User: The target is the exodeoxyribonuclease VII small subunit from Actinomycetota: MSGEPTDKIGYATALEELQDILSELEAESVDVDILATRVERADGLIRLCRDRLEAARLKVEQVVDALDDA

The starting binder is: MSKKKSGSSKKKRRKRRKKLMKELHKKRRELKEDAARLEKEFKERLKKAKSPTDKRKEMIRYQLELGKANTKHFKEILEILAQI

Here is the predicted structure of the unmutated complex.
């Protein structure tokens, strides 16, 4: 239910919340009134996870590039 | 015959580093290959999704799959980097 701001939660927590939202959306008795809120929350979590993965990838590439230059 | 301790240790470290770099590049390739496969599968599932809600479910599923695969690969890569 709660949406801590996405910029304040960790990546692992964001993944767990996305799994919970997916489970809710796949249930046969999804409450239409909460659907929009869950979709909006998922969009924010998806962006968080994508940004964190990209940042991690860039950091890895930076370190690898520094090793190749050495 | 006496080997320079400094020279021998330096050569052994460089050889180990080259092995670790080879493993690192292999893991980077595997990460990229897994990411590309997951993206292709996601785009195929997205084409089959008939409603905005179904498309959103596929987006979430893709992020979960990608996150799991990338997290595993990043951990392996970081472990290799820590040895270099």
């Amino acid at each position: 239910m709660s949406g801590e701001p996405t910029d304040k939660i960790g990546y692992a927590t964001a993944l767990e919340e996305l799994q919970d939202i997916l489970s809710e959306l796949e249930a046969e008795s999804v409450d239409v009134d909460i659907l929009a809120t869950r979709v909006e929350r998922a969009d924010g979590l998806i962006r968080l996870c994508r940004d964190r993965l990209e940042a991690a990838r860039l950091k890895v590439e930076q370190v690898v590039d520094a090793l190749d230059d050495a | 015959m006496s080997k320079k301790k400094s020279g021998s240790s330096k050569k052994k470290r460089r050889k180990r580093r080259k092995k670790l770099m080879k493993e690192l590049h292999k893991k980077r390739r595997e990460l990229k290959e897994d990411a590309a496969r997951l993206e292709k599968e996601f785009k195929e599932r997205l084409k089959k999704a008939k409603s905005p809600t179904d498309k959103r479910k596929e987006m979430i599923r893709y992020q979960l799959e990608l996150g799991k695969a990338n997290t595993k690969h990043f951990k392996e890569i970081l472990e290799i980097l820590a040895q270099i």

Model: All structures and binding outcomes here are computed predictions, not laboratory measurements.

User: The first step is K57W + G67L. Binder Lys57 touches target Leu22, Leu25 and Glu26 and hydrogen-bonds to Leu25's backbone; binder Gly67 grazes target Tyr11, Leu15 and Leu53. Is the variant a weaker or stronger partner?

Model: Neither, by prediction, so the start stays. Trp57 meets target Leu25, Leu35 and Val39 without the hydrogen bond, while the new Leu67 reaches target Leu15, Cys49 and Arg50. Gains and losses may cancel.

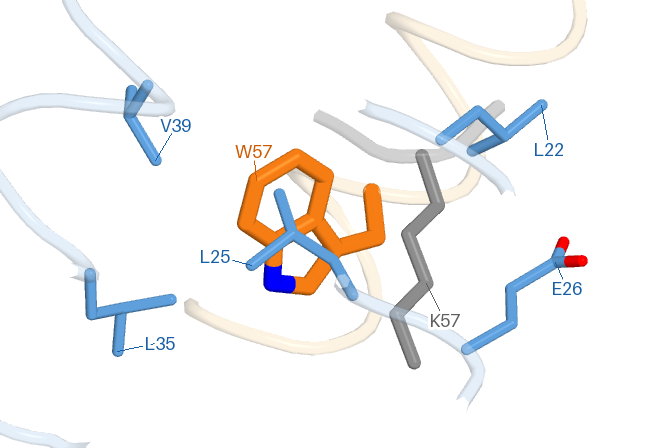
K57W, with the old side chain gray, the new one orange, and target Leu22, Leu25, Glu26, Leu35 and Val39 blue. The close-ups each come from a single predicted structure, whose polar contacts are dashed; the text counts only contacts that most of the models share.

User: Binder Arg17 hydrogen-bonds to the backbone of target Leu67, a residue binder Ile84 also touches. Does R17M + I84F outperform the start?

Model: No, it is predicted to underperform. Phe84 still touches target Leu67, but Met17 has no steady partner. The missing hydrogen bond may matter, though neither swap is isolated.

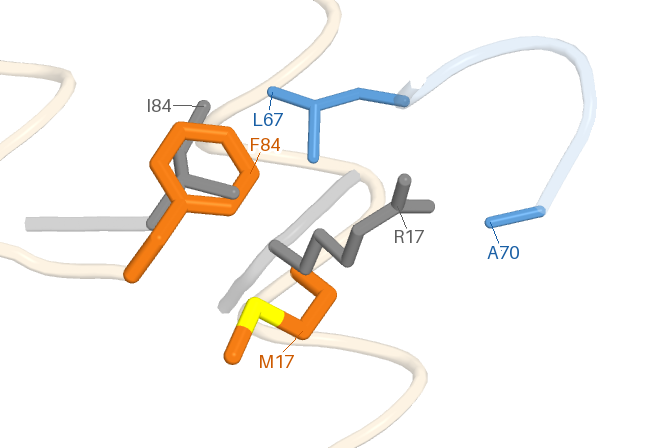
R17M + I84F beside target Leu67 and Ala70.

User: Binder Leu64, in the second helix, lies against target Leu15, Leu18 and Gln19. Does L64F enhance affinity?

Model: No, predicted affinity is diminished. Phe64 keeps target Leu15 and Gln19 but loses Leu18, suggesting that a flat ring fits less well than branched leucine.

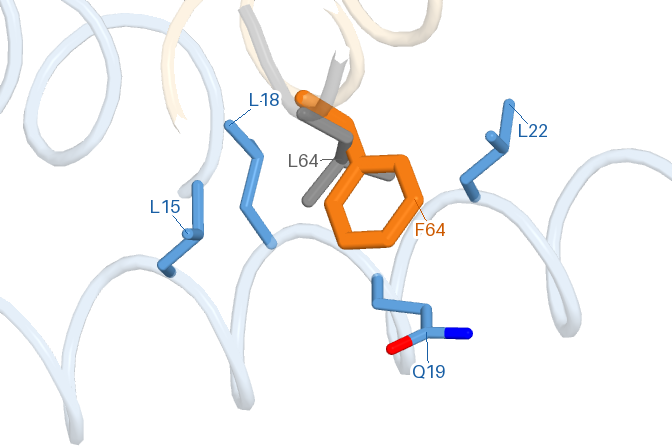
L64F among target Leu15, Leu18 and Gln19.

User: Binder Arg28 forms a salt bridge with target Glu61 and touches Val64; binder Asn70 meets target Leu53. Is R28P + N70H weaker or stronger?

Model: Apparently neither, as modelled. His70 keeps target Leu53, while Pro28 makes no lasting contact. A new hydrogen bond from binder His25 to target Asp68 may offset the lost bridge.

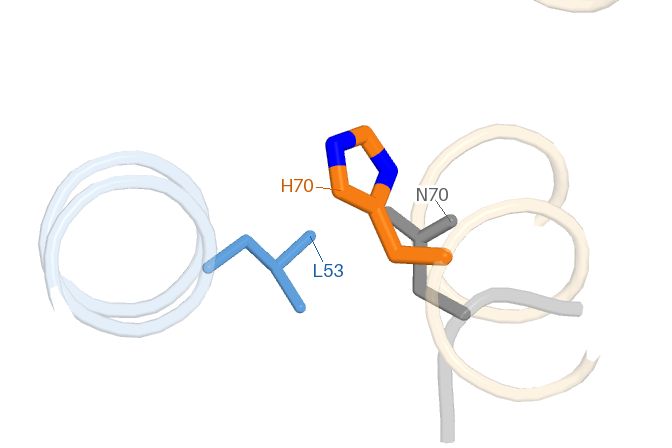
N70H beside target Leu53.

User: R17F + N70F replaces the binder's contacts with target Leu67's backbone and Leu53. Does it outperform the start?

Model: No, predicted performance is on par. Phe17 only brushes target Leu67, but Phe70 spans target Leu53 and Arg57, and binder His25 again bonds to target Asp68. These gains may compensate for losing the arginine.

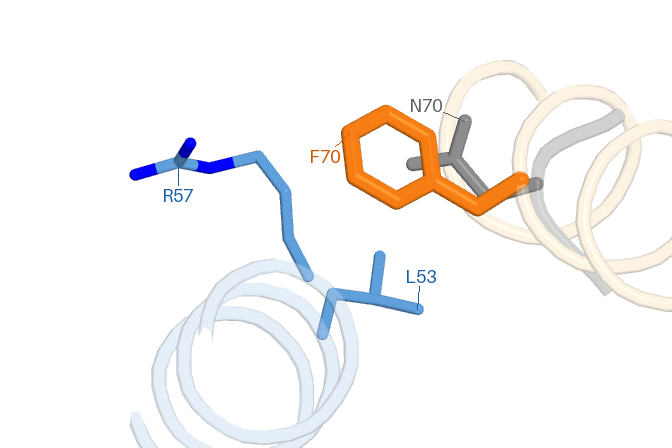
N70F with target Leu53 and Arg57.

User: Does L64A, shortening the leucine against target Leu15, Leu18 and Gln19, enhance affinity?

Model: No, computed affinity is diminished. Ala64 reaches only target Gln19. With both larger and smaller replacements losing ground, leucine's size and shape seem suited to this patch.

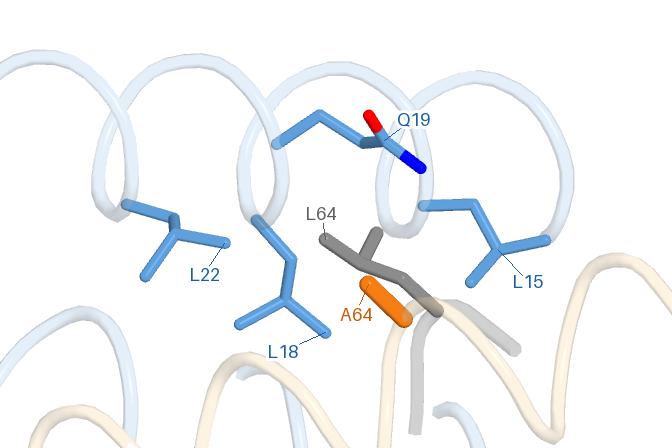
L64A among target Leu15, Leu18 and Gln19.

User: Binder Thr53, in the second helix, grazes target Leu35. Is T53Y a weaker or stronger partner?

Model: Neither, the prediction suggests. Tyr53 touches target Leu25 and Leu35 and hydrogen-bonds to Leu25's backbone, but binder Lys57 loses its own bond there. One interaction seems to replace another.

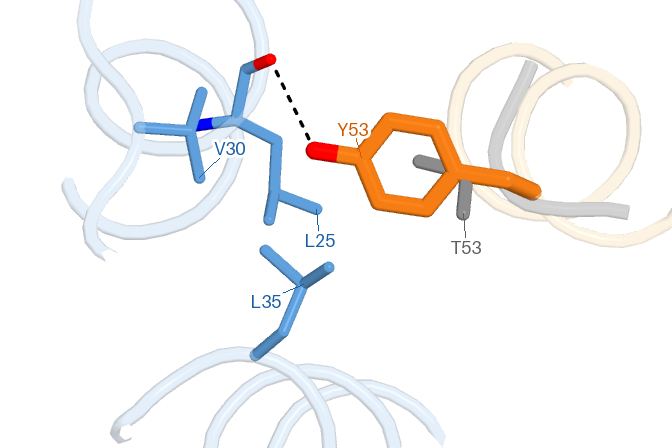
T53Y near target Leu25, Val30 and Leu35.

User: Does T53V, at that same loose contact with target Leu35, outperform the start?

Model: Yes, by prediction, and it becomes the best design so far. Val53 rests against target Leu35, while binder Met59 gains target Ile46 and binder Arg61 gains target Leu22. Exchanging a hydroxyl for a methyl probably suits the hydrophobic neighbor without tyrosine's bulk.

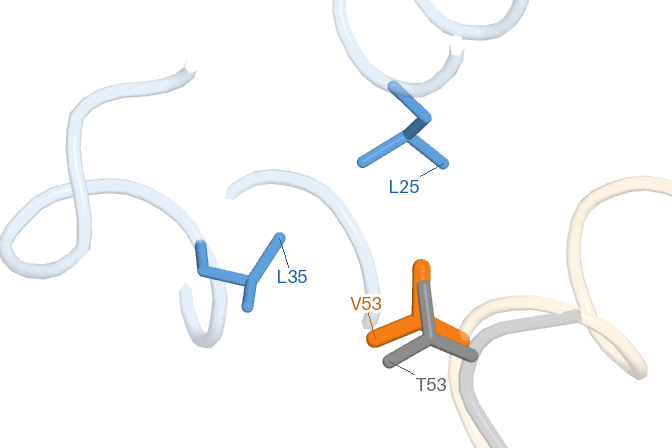
T53V beside target Leu25 and Leu35.

User: With Val53 kept, binder Gln63 touches target Leu18 and Cys49. Does Q63R enhance affinity?

Model: No, expected affinity is diminished. Arg63 meets target Ile46 and Arg50 instead, bringing two positive charges together, so repulsion is a likely cause.

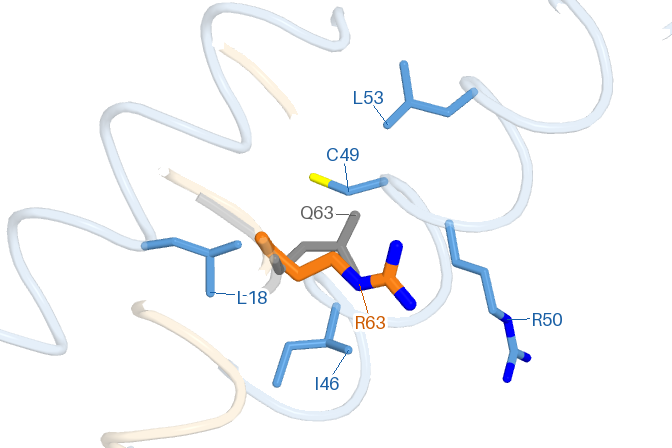
Q63R among target Leu18, Ile46, Cys49 and Arg50.

User: Q63R + F74E replaces that glutamine and also binder Phe74, which lies against target Ala56 and Arg57. Weaker or stronger?

Model: Far weaker, by prediction, with no reliable binding pose from which to read contacts. The drop exceeds that of Q63R alone, suggesting that a carboxylate is a poor substitute for the aromatic ring.

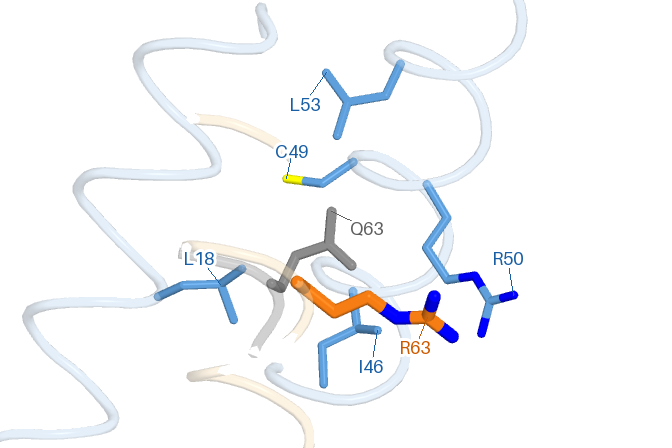
Q63R laid onto the earlier design's pose, near target Ile46, Cys49 and Arg50.

User: Binder Ala35, in the first helix, has no steady contact, and Phe74 touches target Ala56 and Arg57. Does A35D + F74Y outperform the best design so far?

Model: Yes, it is predicted to, and both swaps are carried forward. Tyr74 keeps those contacts and adds target Val60, while Asp35 finds no regular partner. A few contacts vanish elsewhere, including binder Ile77's with target Val60. Tyrosine's longer reach may help, but neither swap can be credited alone.

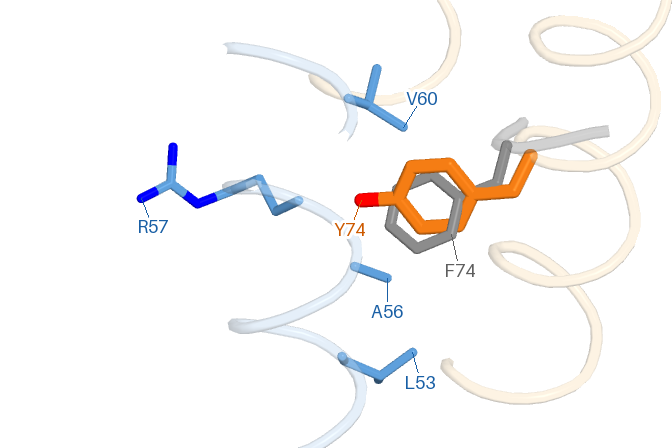
F74Y with target Leu53, Ala56, Arg57 and Val60.

User: Binder Lys57 still touches target Leu22, Leu25 and Glu26 and bonds to Leu25's backbone. Does K57W by itself enhance affinity?

Model: No, modelled affinity is greatly diminished. Trp57 touches only target Leu25, without the hydrogen bond. Lysine's flexible chain and charged tip probably suit this mix of leucines and glutamate. Earlier, G67L may have masked the cost, though that design also differed elsewhere and its tryptophan reached further.

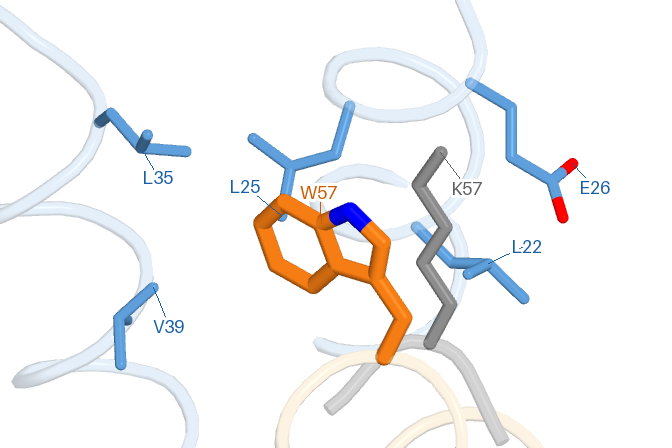
K57W near target Leu22, Leu25 and Glu26.

User: Binder Met21 touches target Leu67; binder Arg56 meets target Val39 and forms a salt bridge with Asp43. Is M21Y + R56I weaker or stronger?

Model: Apparently neither, as computed, so it is set aside. Tyr21 keeps target Leu67 and Ile56 keeps target Val39. The bridge disappears, along with binder Arg17's hydrogen bond and contacts from binder Gln63. The contacts don't explain why these losses are tolerated.

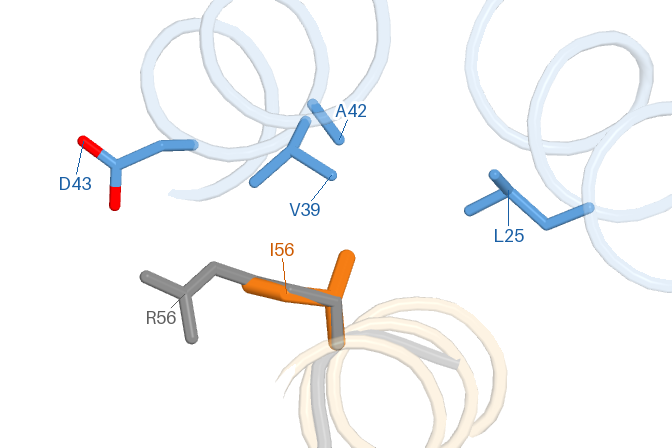
R56I near target Val39, Ala42 and Asp43.

User: Binder Val53 rests on target Leu35. Does V53S outperform the best design so far?

Model: No, it is expected to underperform. Ser53 loses steady contact with the target. Together with the threonine and tyrosine results, this suggests a preference for a compact hydrophobic side chain.

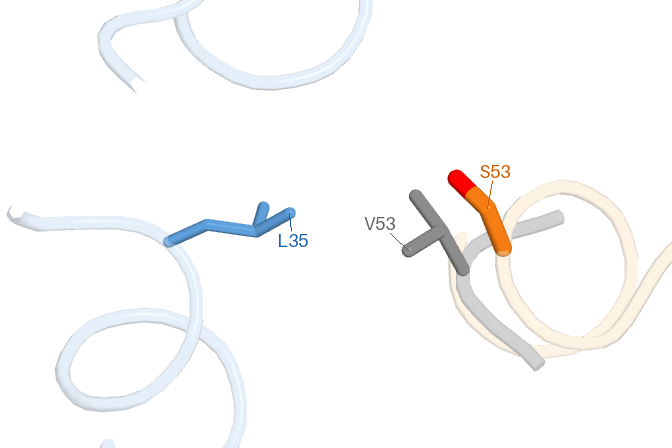
V53S beside target Leu35.

User: Binder Leu81, late in the second helix, touches target Val63. Does L81A enhance affinity?

Model: Yes, predicted affinity is enhanced, and the swap is kept. Ala81 only skims target Val63 and Leu67, but binder Asp35 now forms a salt bridge with target Arg57, and binder Met21 and Leu24 regain target Asp68 and Val64, respectively. Removing bulk may let the first helix settle closer.

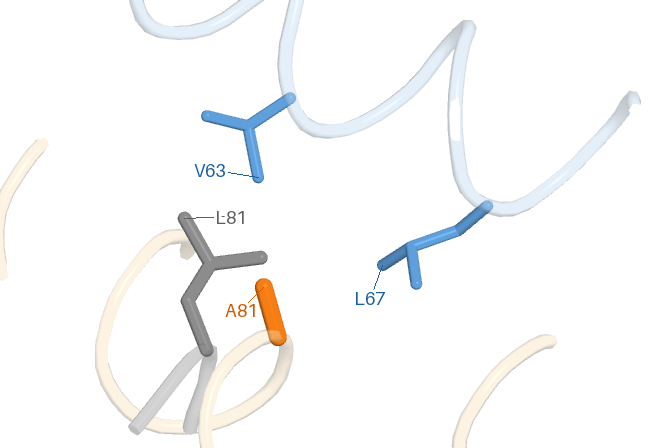
L81A beside target Val63 and Leu67.

User: Binder Arg17 still bonds to target Leu67's backbone, and binder Ile84 touches the same residue. Is R17L + I84F weaker or stronger?

Model: Weaker, the prediction suggests. Phe84 keeps its contact, Leu17 has no stable one, and binder His25 loses its bond to target Asp68. Lost hydrogen bonds may be responsible, but this pair shares I84F with R17M + I84F, so the ring could also be at fault.

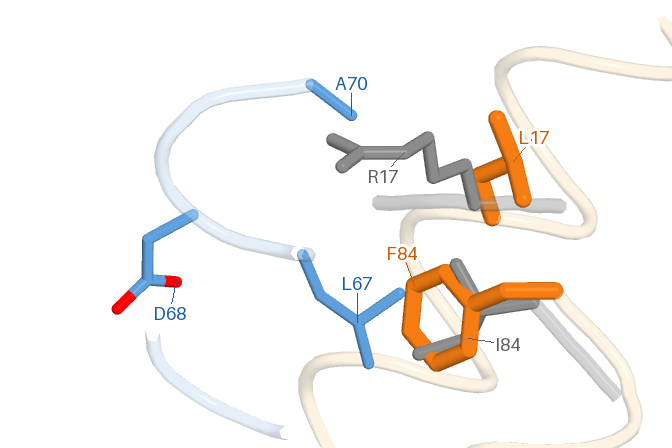
R17L + I84F near target Leu67, Asp68 and Ala70.

User: Binder Ile77 lies against target Val60. Does I77M outperform the best design so far?

Model: No, computed performance is on par, and isoleucine stays. Met77 also touches target Val60, so either hydrophobic side chain seems adequate.

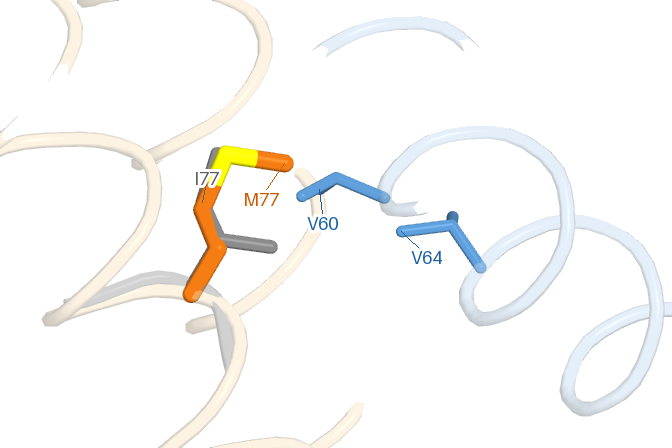
I77M beside target Val60 and Val64.

User: Which design is best overall?

Model: The one carrying A35D + T53V + F74Y + L81A, predicted to bind far better than the start: MSKKKSGSSKKKRRKRRKKLMKELHKKRRELKEDDARLEKEFKERLKKAKSPVDKRKEMIRYQLELGKANTKHYKEILEIAAQI

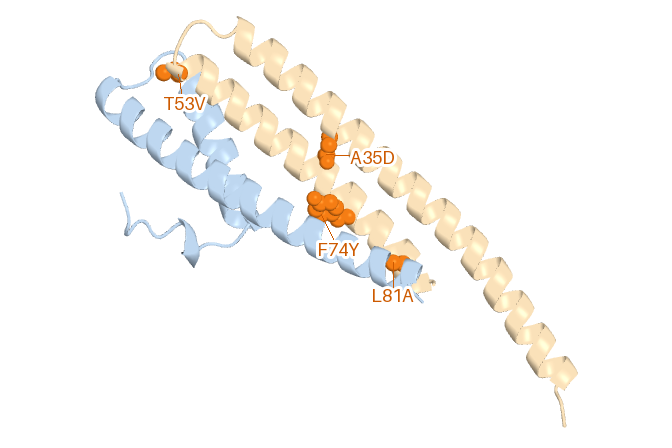
The final complex, with the target pale blue, the binder pale orange and the changed side chains as orange spheres.

User: What does this target want from a binder?

Model: The predictions favor well-sized hydrophobic side chains against the target's helices, supported by polar contacts. The binder's second helix carries most of the interface, with compact Val53 on target Leu35, Lys57 bonding to target Leu25's backbone, neutral Gln63, leucine at 64, and an aromatic ring at 74 against target Ala56, Arg57 and Val60. Alanine is favored over leucine at 81. In the first helix, binder Arg17, His25, Arg28 and Asp35 make polar contacts with target Leu67's backbone, Asp68, Glu61 and Arg57, respectively, though none is tested alone.

The predictions argue against serine at binder position 53, tryptophan alone at 57, arginine at 63 (especially with glutamate at 74), phenylalanine or alanine at 64, and methionine or leucine at 17 combined with phenylalanine at 84.